# Mutational analysis of a nanobody against a DUF2795 domain-containing protein

The target is a DUF2795 domain-containing protein from *Methanosarcina horonobensis*.

Target sequence: MPVSAGVRKHKIWGKTMQTSPASVQKTLKDIEYPAEKRDLVEHARQHDASDDVINAIKNLPDKAYTSAADVNKELEDK

Starting nanobody sequence (numbered sequentially): QVQLQESGGGLVQAGGSLRLSCAASGSTDGIRIMGWYRQAPGKQREFVAISWSGGNQVAGSVKGRFTISRDNAKNTVYLQMNSLEPEDTAVYYCNVKTDSGRYWGQGTQVTVSA

Computed backbone of the complex, before any changes:
């Protein structure tokens, strides 16, 4: 057995950036379109999104988003 | 604190053209996005076209028929609608997004008869 002194769950699982399009869209549920990426980030912060969700949004292309489907398209192209 | 004045709607036969205009006035500093959405009876409001600093974006369903343009000196966005079809019948809404707010026009009816 590998020895992890005082197993720190954060260190063991802290490398994952696994955020699904569904999690992002749940966070953006009530956002109004059109919206720029900065508006998506601002909305996510105001709705207490996790760091993983916020980082996923920050990794989106810097464009104007016209609908939830438009955001999903860019999330899936990653 | 932004007022929107829409014009150019009306009744037109299929194959015809209309040009919509939307002029923004008031506190127009910080306009980020100007554009158009539409809503047909019994349907959700849908994207038509937007103009912003990264360029123009037009919905696939109207690409090649509709063109968006913008006159920044007049804070006015235009939608040129060519080759109109009955399924283009809807209320067309101007939308303006500024640094501080979002504004929707009252809507202008476009009716395309067969």
């Amino acid at each position: 057995m590998p020895v992890s002194a005082g197993v720190r769950k954060h260190k063991i699982w802290g490398k994952t950036m696994q955020t699904s399009p569904a999690s992002v869209q749940k966070t953006l549920k009530d956002i109004e379109y059109p919206a720029e990426k900065r508006d998506l980030v601002e909305h996510a912060r105001q709705h207490d999104a996790s760091d993983d969700v916020i980082n996923a949004i920050k990794n989106l292309p810097d464009k104007a988003y016209t609908s939830a489907a438009d955001v999903n398209k860019e999330l899936e192209d990653k | 604190q932004v007022q929107l004045q829409e014009s150019g709607g009306g009744l037109v036969q299929a194959g015809g053209s209309l040009r919509l205009s939307c002029a923004a006035s008031g506190s127009t500093d910080g306009i980020r996005i100007m554009g158009w959405y539409r809503q047909a009876p019994g349907k959700q409001r849908e994207f038509v076209a937007i103009s912003w600093s990264g360029g123009n974006q037009v919905a696939g369903s109207v690409k090649g028929r509709f063109t968006i343009s913008r006159d920044n000196a007049k804070n006015t966005v235009y939608l040129q609608m060519n080759s109109l079809e009955p399924e283009d019948t809807a209320v067309y809404y101007c939308n303006v997004k500024t640094d501080s707010g979002r504004y929707w026009g009252q809507g202008t009816q476009v009716t395309v008869s067969a």

All structures and binding effects described here are computed, with a model's assessment of the interface standing in for measurement.

## Round 1: Ile33Gln + Lys97Arg + Arg102Glu

With Ile33Gln + Lys97Arg + Arg102Glu in the binder, the modelled interface deteriorates sharply, and the starting design remains the incumbent. Originally, Ile33 in CDR1 rests on target Pro34, while in CDR3 Lys97 and Arg102 form salt bridges with target Asp39 and Glu32, respectively. The variant cannot be placed reliably. Repulsion between the new glutamate and target Glu32 is plausible, but the mutations' effects cannot be separated.

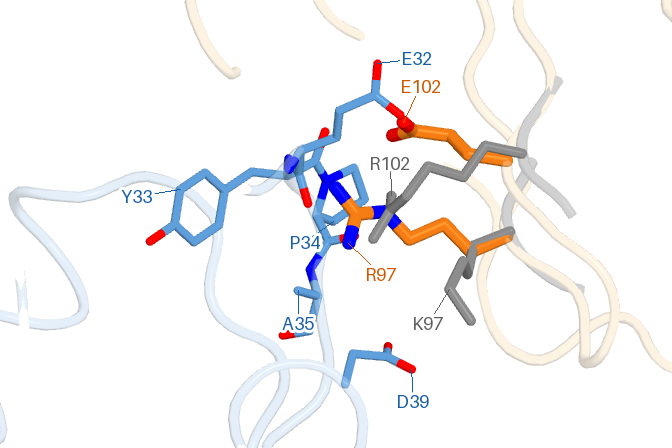
Lys97Arg and Arg102Glu overlaid on the starting pose, with old side chains in gray, new ones in orange, and target Glu32, Tyr33, Pro34 and Asp39 in blue. Throughout, dashed lines are the polar contacts of just the one model drawn; the text goes by what most predictions agree on, which may be fewer bonds.

## Round 2: Arg32His + Ile50Thr + Gln57Gly

Arg32His + Ile50Thr + Gln57Gly is predicted to be very harmful and is discarded. In the incumbent, Arg32 of CDR1 pairs with target Glu36. In CDR2, Ile50 lies against target Pro34 and Thr66, and Gln57 hydrogen-bonds to the backbone of target Ala64. Charge pairing, nonpolar packing and hydrogen bonding are all put at risk together, and no dependable binding geometry emerges.

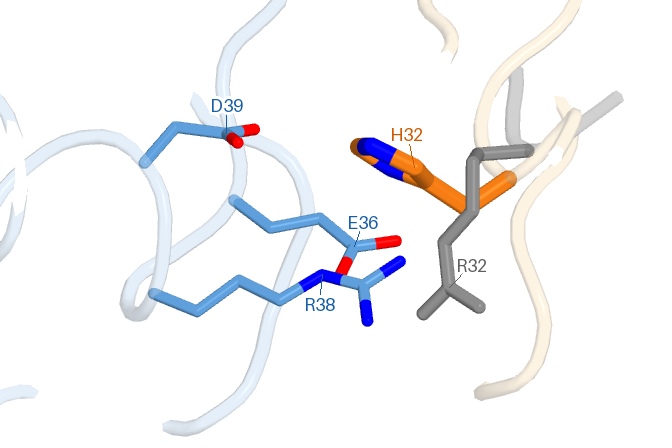
Arg32His beside target Glu36, Arg38 and Asp39.

## Round 3: Trp52Phe

Trp52Phe is inferior by the score, so the incumbent stands. Either ring at this CDR2 position lies against target Glu36, Lys63 and Ala64. Elsewhere, binder Ile50 loses contact with target Pro34, although binder Arg32 gains a salt bridge to target Asp39 and binder Arg102 meets target Tyr33. The smaller ring may fill the site less well and disturb neighboring packing.

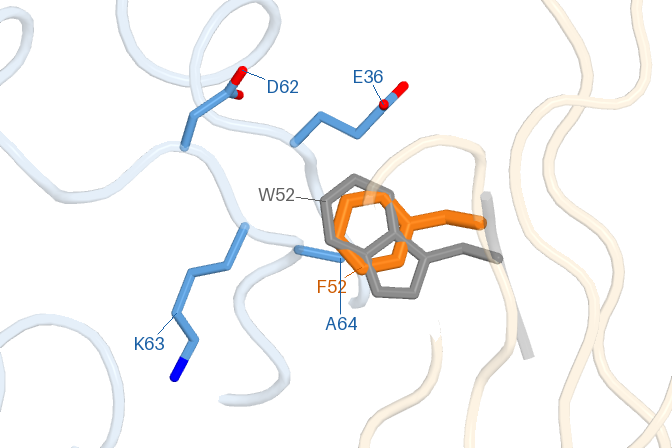
Trp52Phe with target Glu36, Asp62, Lys63 and Ala64.

## Round 4: Gln57Glu

Gln57Glu is predicted to be harmless but brings no clear gain, and it is not kept. This CDR2 residue trades its hydrogen bond to the target Ala64 backbone for a salt bridge with target Lys63, while bringing negative charge near target Asp70. Attraction and repulsion may roughly cancel. Packing also shifts: target Glu36 meets binder Ile33 instead of Trp52, and binder Ile50 reaches target Ala64.

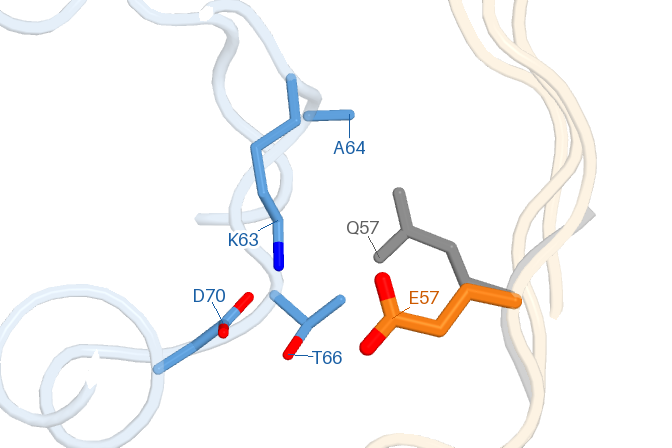
Gln57Glu among target Lys63, Ala64, Thr66 and Asp70.

## Round 5: Lys97Leu

With Lys97Leu the modelled interface improves, and the variant becomes the incumbent. The CDR3 lysine had formed a salt bridge with target Asp39, whereas leucine only grazes that residue and target Pro34. Binder Arg32 now pairs with Asp39, and binder Arg102 settles against target Tyr33 and Pro34.

One interpretation is that the lysine is dispensable because Arg32 can serve the same carboxylate, and leucine avoids the cost of drawing another charge out of water. The new Arg32 bridge is no guarantee of improvement, however, since it also appears with Trp52Phe.

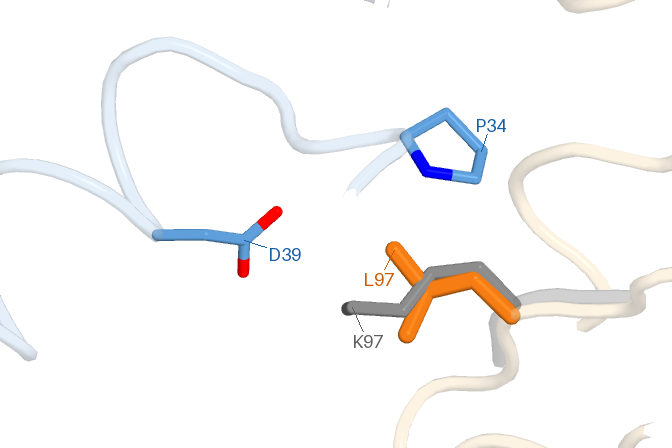
Lys97Leu near target Pro34 and Asp39.

## Round 6: Arg32Ala + Ile50Thr + Arg102Tyr

Arg32Ala + Ile50Thr + Arg102Tyr is predicted to destabilize the complex severely and is dropped. Alanine cannot reproduce the salt bridges from binder Arg32 to target Glu36 and Asp39, nor can tyrosine reproduce that from binder Arg102 to target Glu32. Threonine also offers less nonpolar surface to target Pro34 and Thr66. Any of these could contribute, as the variant's placement is uncertain.

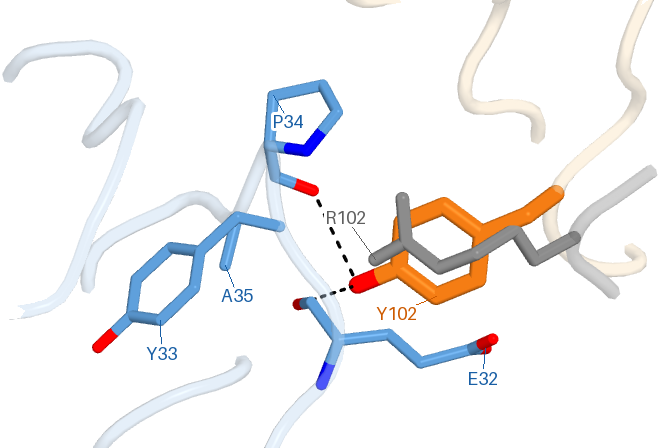
Arg102Tyr with target Glu32, Tyr33, Pro34 and Ala35.

## Round 7: Arg32Ile

Arg32Ile alone makes the modelled interaction much weaker, leaving the incumbent unchanged. A short, branched hydrocarbon replaces the CDR1 arginine that bridges target Glu36 and Asp39, and the model finds no convincing arrangement for the complex. Those salt bridges apparently outweigh any repulsion between the arginine and nearby target Arg38.

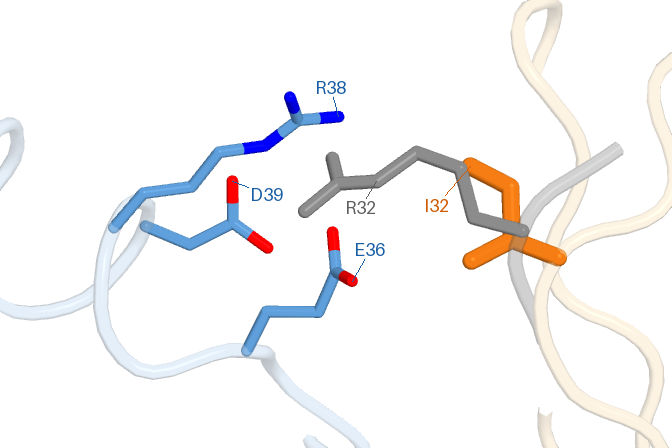
Arg32Ile near target Glu36, Arg38 and Asp39.

## Round 8: Arg32Glu

The charge reversal Arg32Glu is far inferior by the score and is rejected. A glutamate here could in principle pair with target Arg38, but it would also face target Glu36 and Asp39, the arginine's former partners. No trustworthy pose results, which suggests that the acidic residues set the preference of this patch.

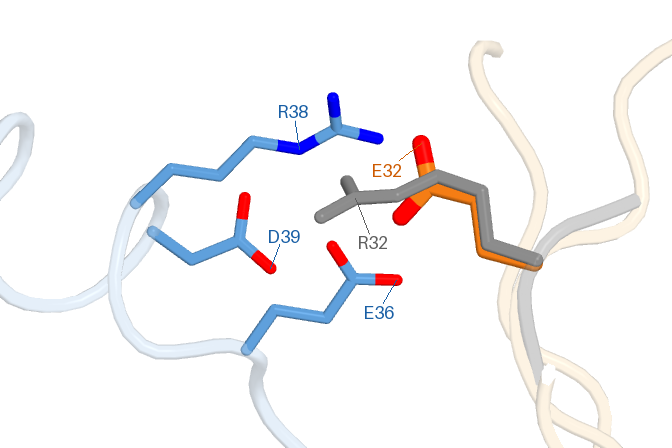
Arg32Glu alongside target Glu36, Arg38 and Asp39.

## Round 9: Arg32Trp + Ile33Val + Arg102Trp

Under Arg32Trp + Ile33Val + Arg102Trp, the modelled interface deteriorates greatly, and the incumbent is retained. Bulky neutral rings replace the arginines that pair with target Glu36, Asp39 and Glu32, while valine shortens the side chain touching target Pro34. The new contacts cannot be assigned with confidence. Losing binder Arg32 could suffice, so little can be concluded about the other mutations.

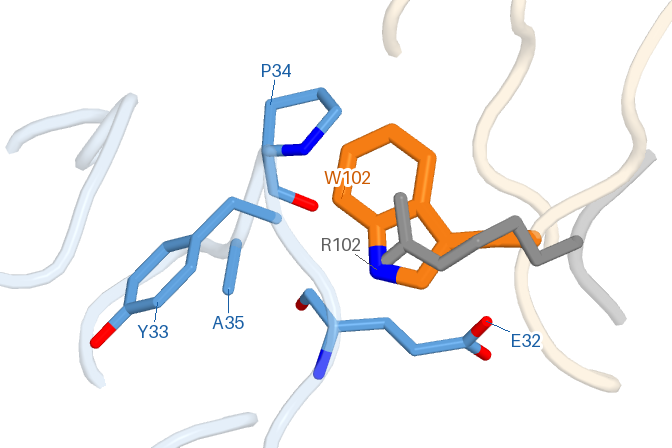
Arg102Trp superimposed on the earlier design's pose, with target Glu32, Tyr33, Pro34 and Ala35.

## Round 10: Arg102Lys

Arg102Lys is predicted to be harmful and is not adopted. The CDR3 arginine lies along target Glu32, Tyr33 and Pro34, hydrogen-bonding to their backbone and forming a salt bridge with Glu32. Lysine still touches Glu32 and bonds to the backbone of Glu32 and Pro34, but loses the remaining contacts. Positive charge alone therefore seems insufficient, and the flat shape of the guanidinium group may matter.

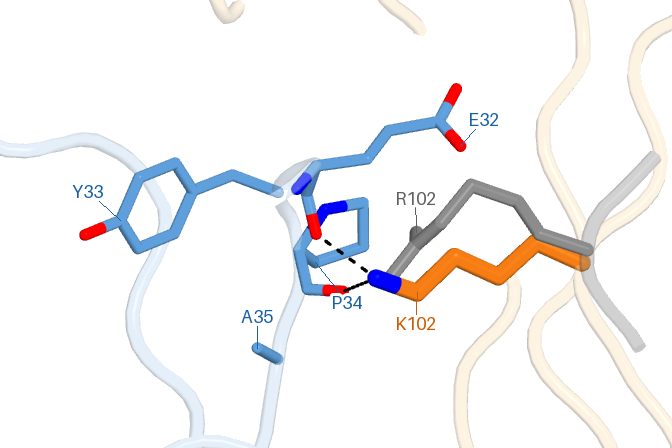
Arg102Lys beside target Glu32, Tyr33, Pro34 and Ala35.

## Round 11: Ile33Arg

Ile33Arg is predicted to destabilize the complex strongly, so isoleucine stays. In the incumbent, this CDR1 residue makes a nonpolar contact with target Pro34. Although target Glu36 and Asp39 are nearby, the arginine variant has no well-defined binding mode. The position probably cannot accommodate so long and polar a side chain.

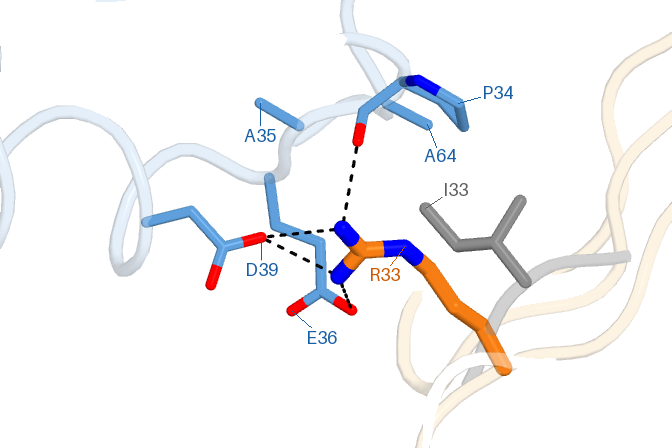
Ile33Arg with target Pro34, Ala35, Glu36, Asp39 and Ala64.

## Round 12: Arg102His

With Arg102His the modelled interaction gets stronger, and the mutation joins Lys97Leu in the incumbent. Histidine gives up the salt bridge to target Glu32 and some backbone bonding, but preserves the packing along target Glu32, Tyr33 and Pro34 and the hydrogen bond to the Pro34 backbone. Binder Trp104 gains a hydrogen bond to Glu32. Taken with the lysine result, this suggests that a planar hydrogen-bond donor suits the site and that a full positive charge is optional.

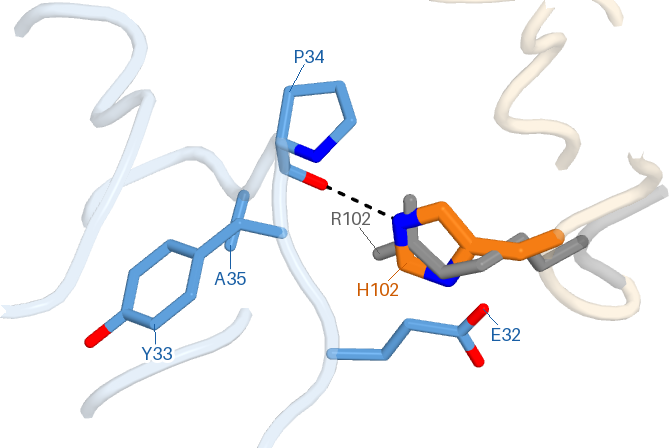
Arg102His next to target Glu32, Tyr33, Pro34 and Ala35.

## Round 13: Ile33Leu + Asn95Asp + His102Trp

Ile33Leu + Asn95Asp + His102Trp is markedly inferior by the score and is set aside. All three original binder residues, including Asn95 of CDR3, contact target Pro34. Leucine changes the branching, aspartate adds negative charge near target Glu32, and tryptophan may be too large for the histidine's space. Without a reliable structure for the variant, these explanations remain conjecture.

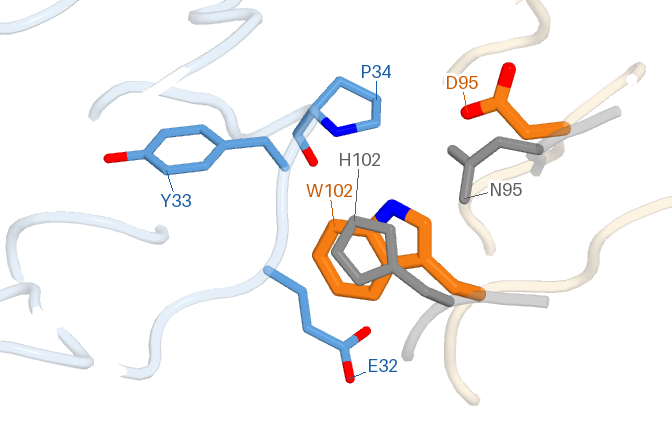
His102Trp and Asn95Asp with target Glu32, Tyr33 and Pro34.

## Round 14: Asp99Glu

Asp99Glu is about equivalent by the score, and the incumbent keeps aspartate. This CDR3 residue pairs with target Arg38 in the starting design but only brushes it in the incumbent. The longer glutamate restores the salt bridge. Its benefit may be offset by the cost of ordering and desolvating a flexible side chain.

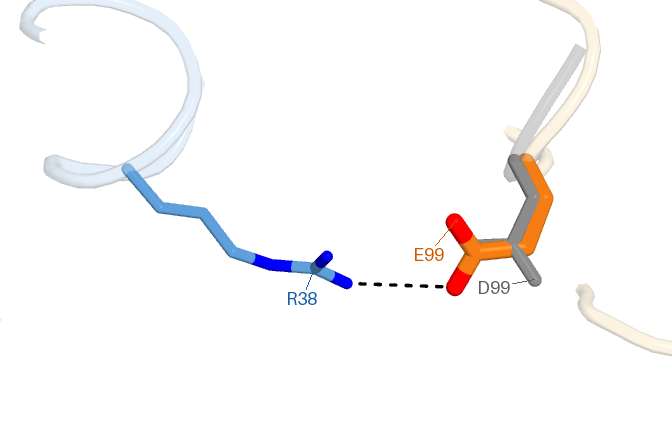
Asp99Glu and target Arg38.

## Round 15: Leu97Lys + Ser100Leu + His102Arg

The CDR3 combination Leu97Lys + Ser100Leu + His102Arg makes the modelled interaction far weaker and is discarded. Binder Lys97 and Arg102 recover their salt bridges with target Asp39 and Glu32, while binder Arg32 and Trp104 lose their respective bonds to those same residues. Position 100 has no persistent target contact as serine or leucine. The result is consistent with undoing both earlier gains, though Ser100Leu may also contribute.

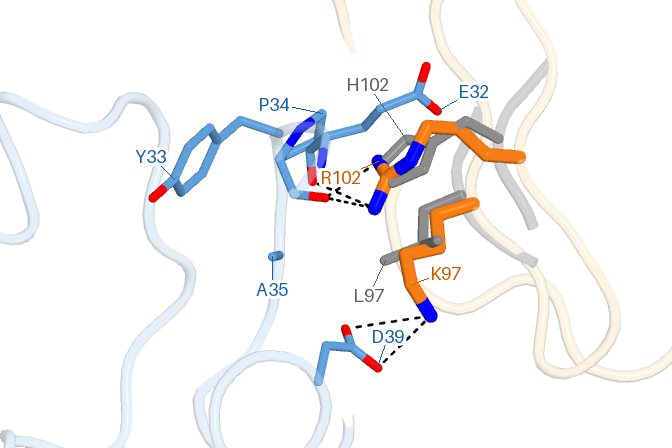
His102Arg and Leu97Lys near target Glu32, Tyr33, Pro34 and Asp39.

## Round 16: Arg32Tyr

Arg32Tyr is predicted to be highly harmful, and the incumbent holds. Tyrosine leans against target Glu36 but cannot replace the salt bridges to Glu36 and Asp39, and binder Ile50 loses its contact with target Pro34. As with isoleucine and glutamate, the likely deficit is the absence of a long, positively charged side chain at this acidic patch.

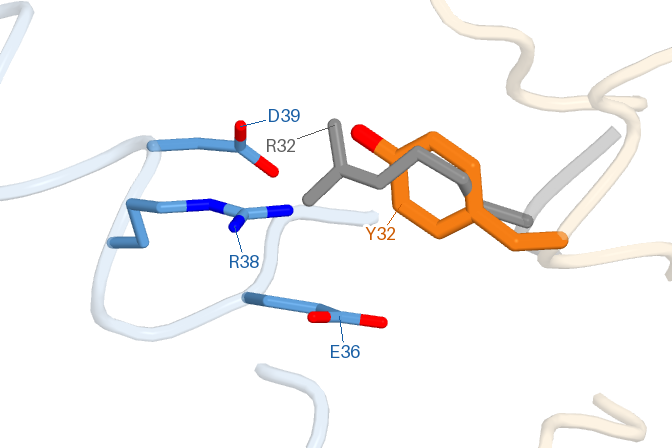
Arg32Tyr with target Glu36, Arg38 and Asp39.

## Round 17: Trp52Tyr + Asn95Arg + Ser100Arg

Trp52Tyr + Asn95Arg + Ser100Arg is predicted to stabilize the complex, and all three mutations enter the incumbent. Binder Tyr52 retains the ring contacts with target Glu36, Lys63 and Ala64 and adds a hydrogen bond to the Ala64 backbone, which a phenylalanine side chain cannot offer. Binder Arg95 keeps the asparagine's contact with target Pro34, adding a salt bridge to target Glu32 and a hydrogen bond to the target Tyr33 backbone.

Binder Trp104 loses its bond to Glu32, and binder Arg100, like the serine before it, makes no lasting target contact. The new bonds from positions 52 and 95 are plausible sources of the gain, but no variant isolates any of the three mutations.

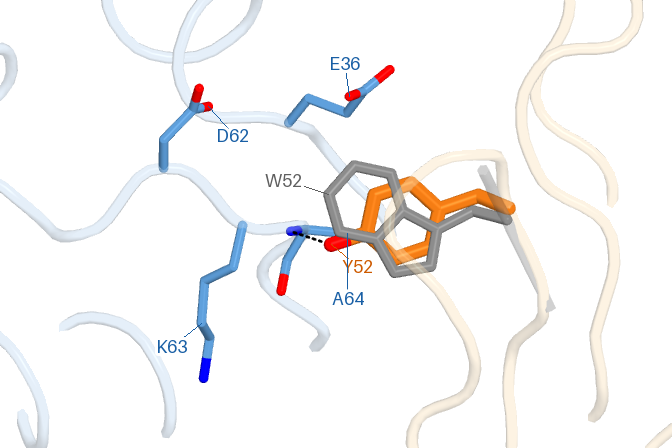
Trp52Tyr beside target Glu36, Asp62, Lys63 and Ala64.

## Final design

The best design carries Trp52Tyr + Asn95Arg + Lys97Leu + Ser100Arg + Arg102His. It is far superior to the starting nanobody by the score, and its interface is predicted with confidence.

Final sequence: QVQLQESGGGLVQAGGSLRLSCAASGSTDGIRIMGWYRQAPGKQREFVAISYSGGNQVAGSVKGRFTISRDNAKNTVYLQMNSLEPEDTAVYYCRVLTDRGHYWGQGTQVTVSA

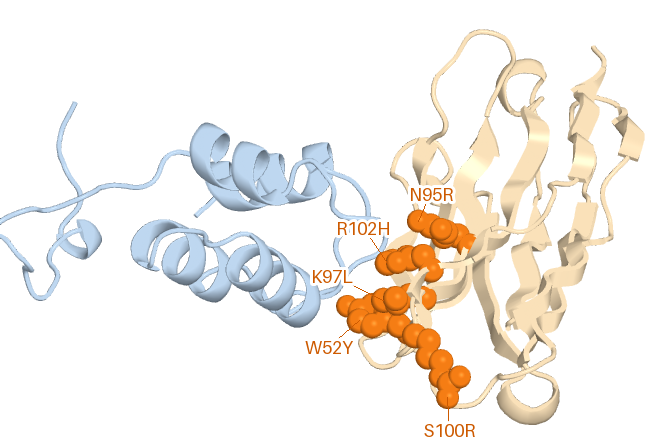
The final complex, with the target in pale blue, the binder in pale orange and side chains that differ from the start as orange spheres.

## What the predictions favor

The predictions favor a binder that surrounds target Pro34, bonds to the nearby loop backbone and engages the flanking acidic residues. The clearest preference is for arginine at binder position 32, bridging target Glu36 and Asp39. Binder Ile33 and Ile50, with framework Tyr37 and Phe47, supply nonpolar surface across target Pro34 and Thr66, although the framework residues are untested.

At binder position 102, a compact, planar hydrogen-bond donor is preferred, with histidine ahead of arginine and arginine ahead of lysine. Position 52 appears to suit an aromatic side chain with a polar group, and position 97 favors leucine over lysine. Arg95 fits against target Glu32 and Tyr33, but has support only as part of a combination.

Extra salt bridges from binder positions 57 and 99 bring no clear predicted benefit. The binder changes to avoid are replacing Arg32, putting arginine at 33, reducing the ring at 52 to phenylalanine, and placing lysine at 97 or 102.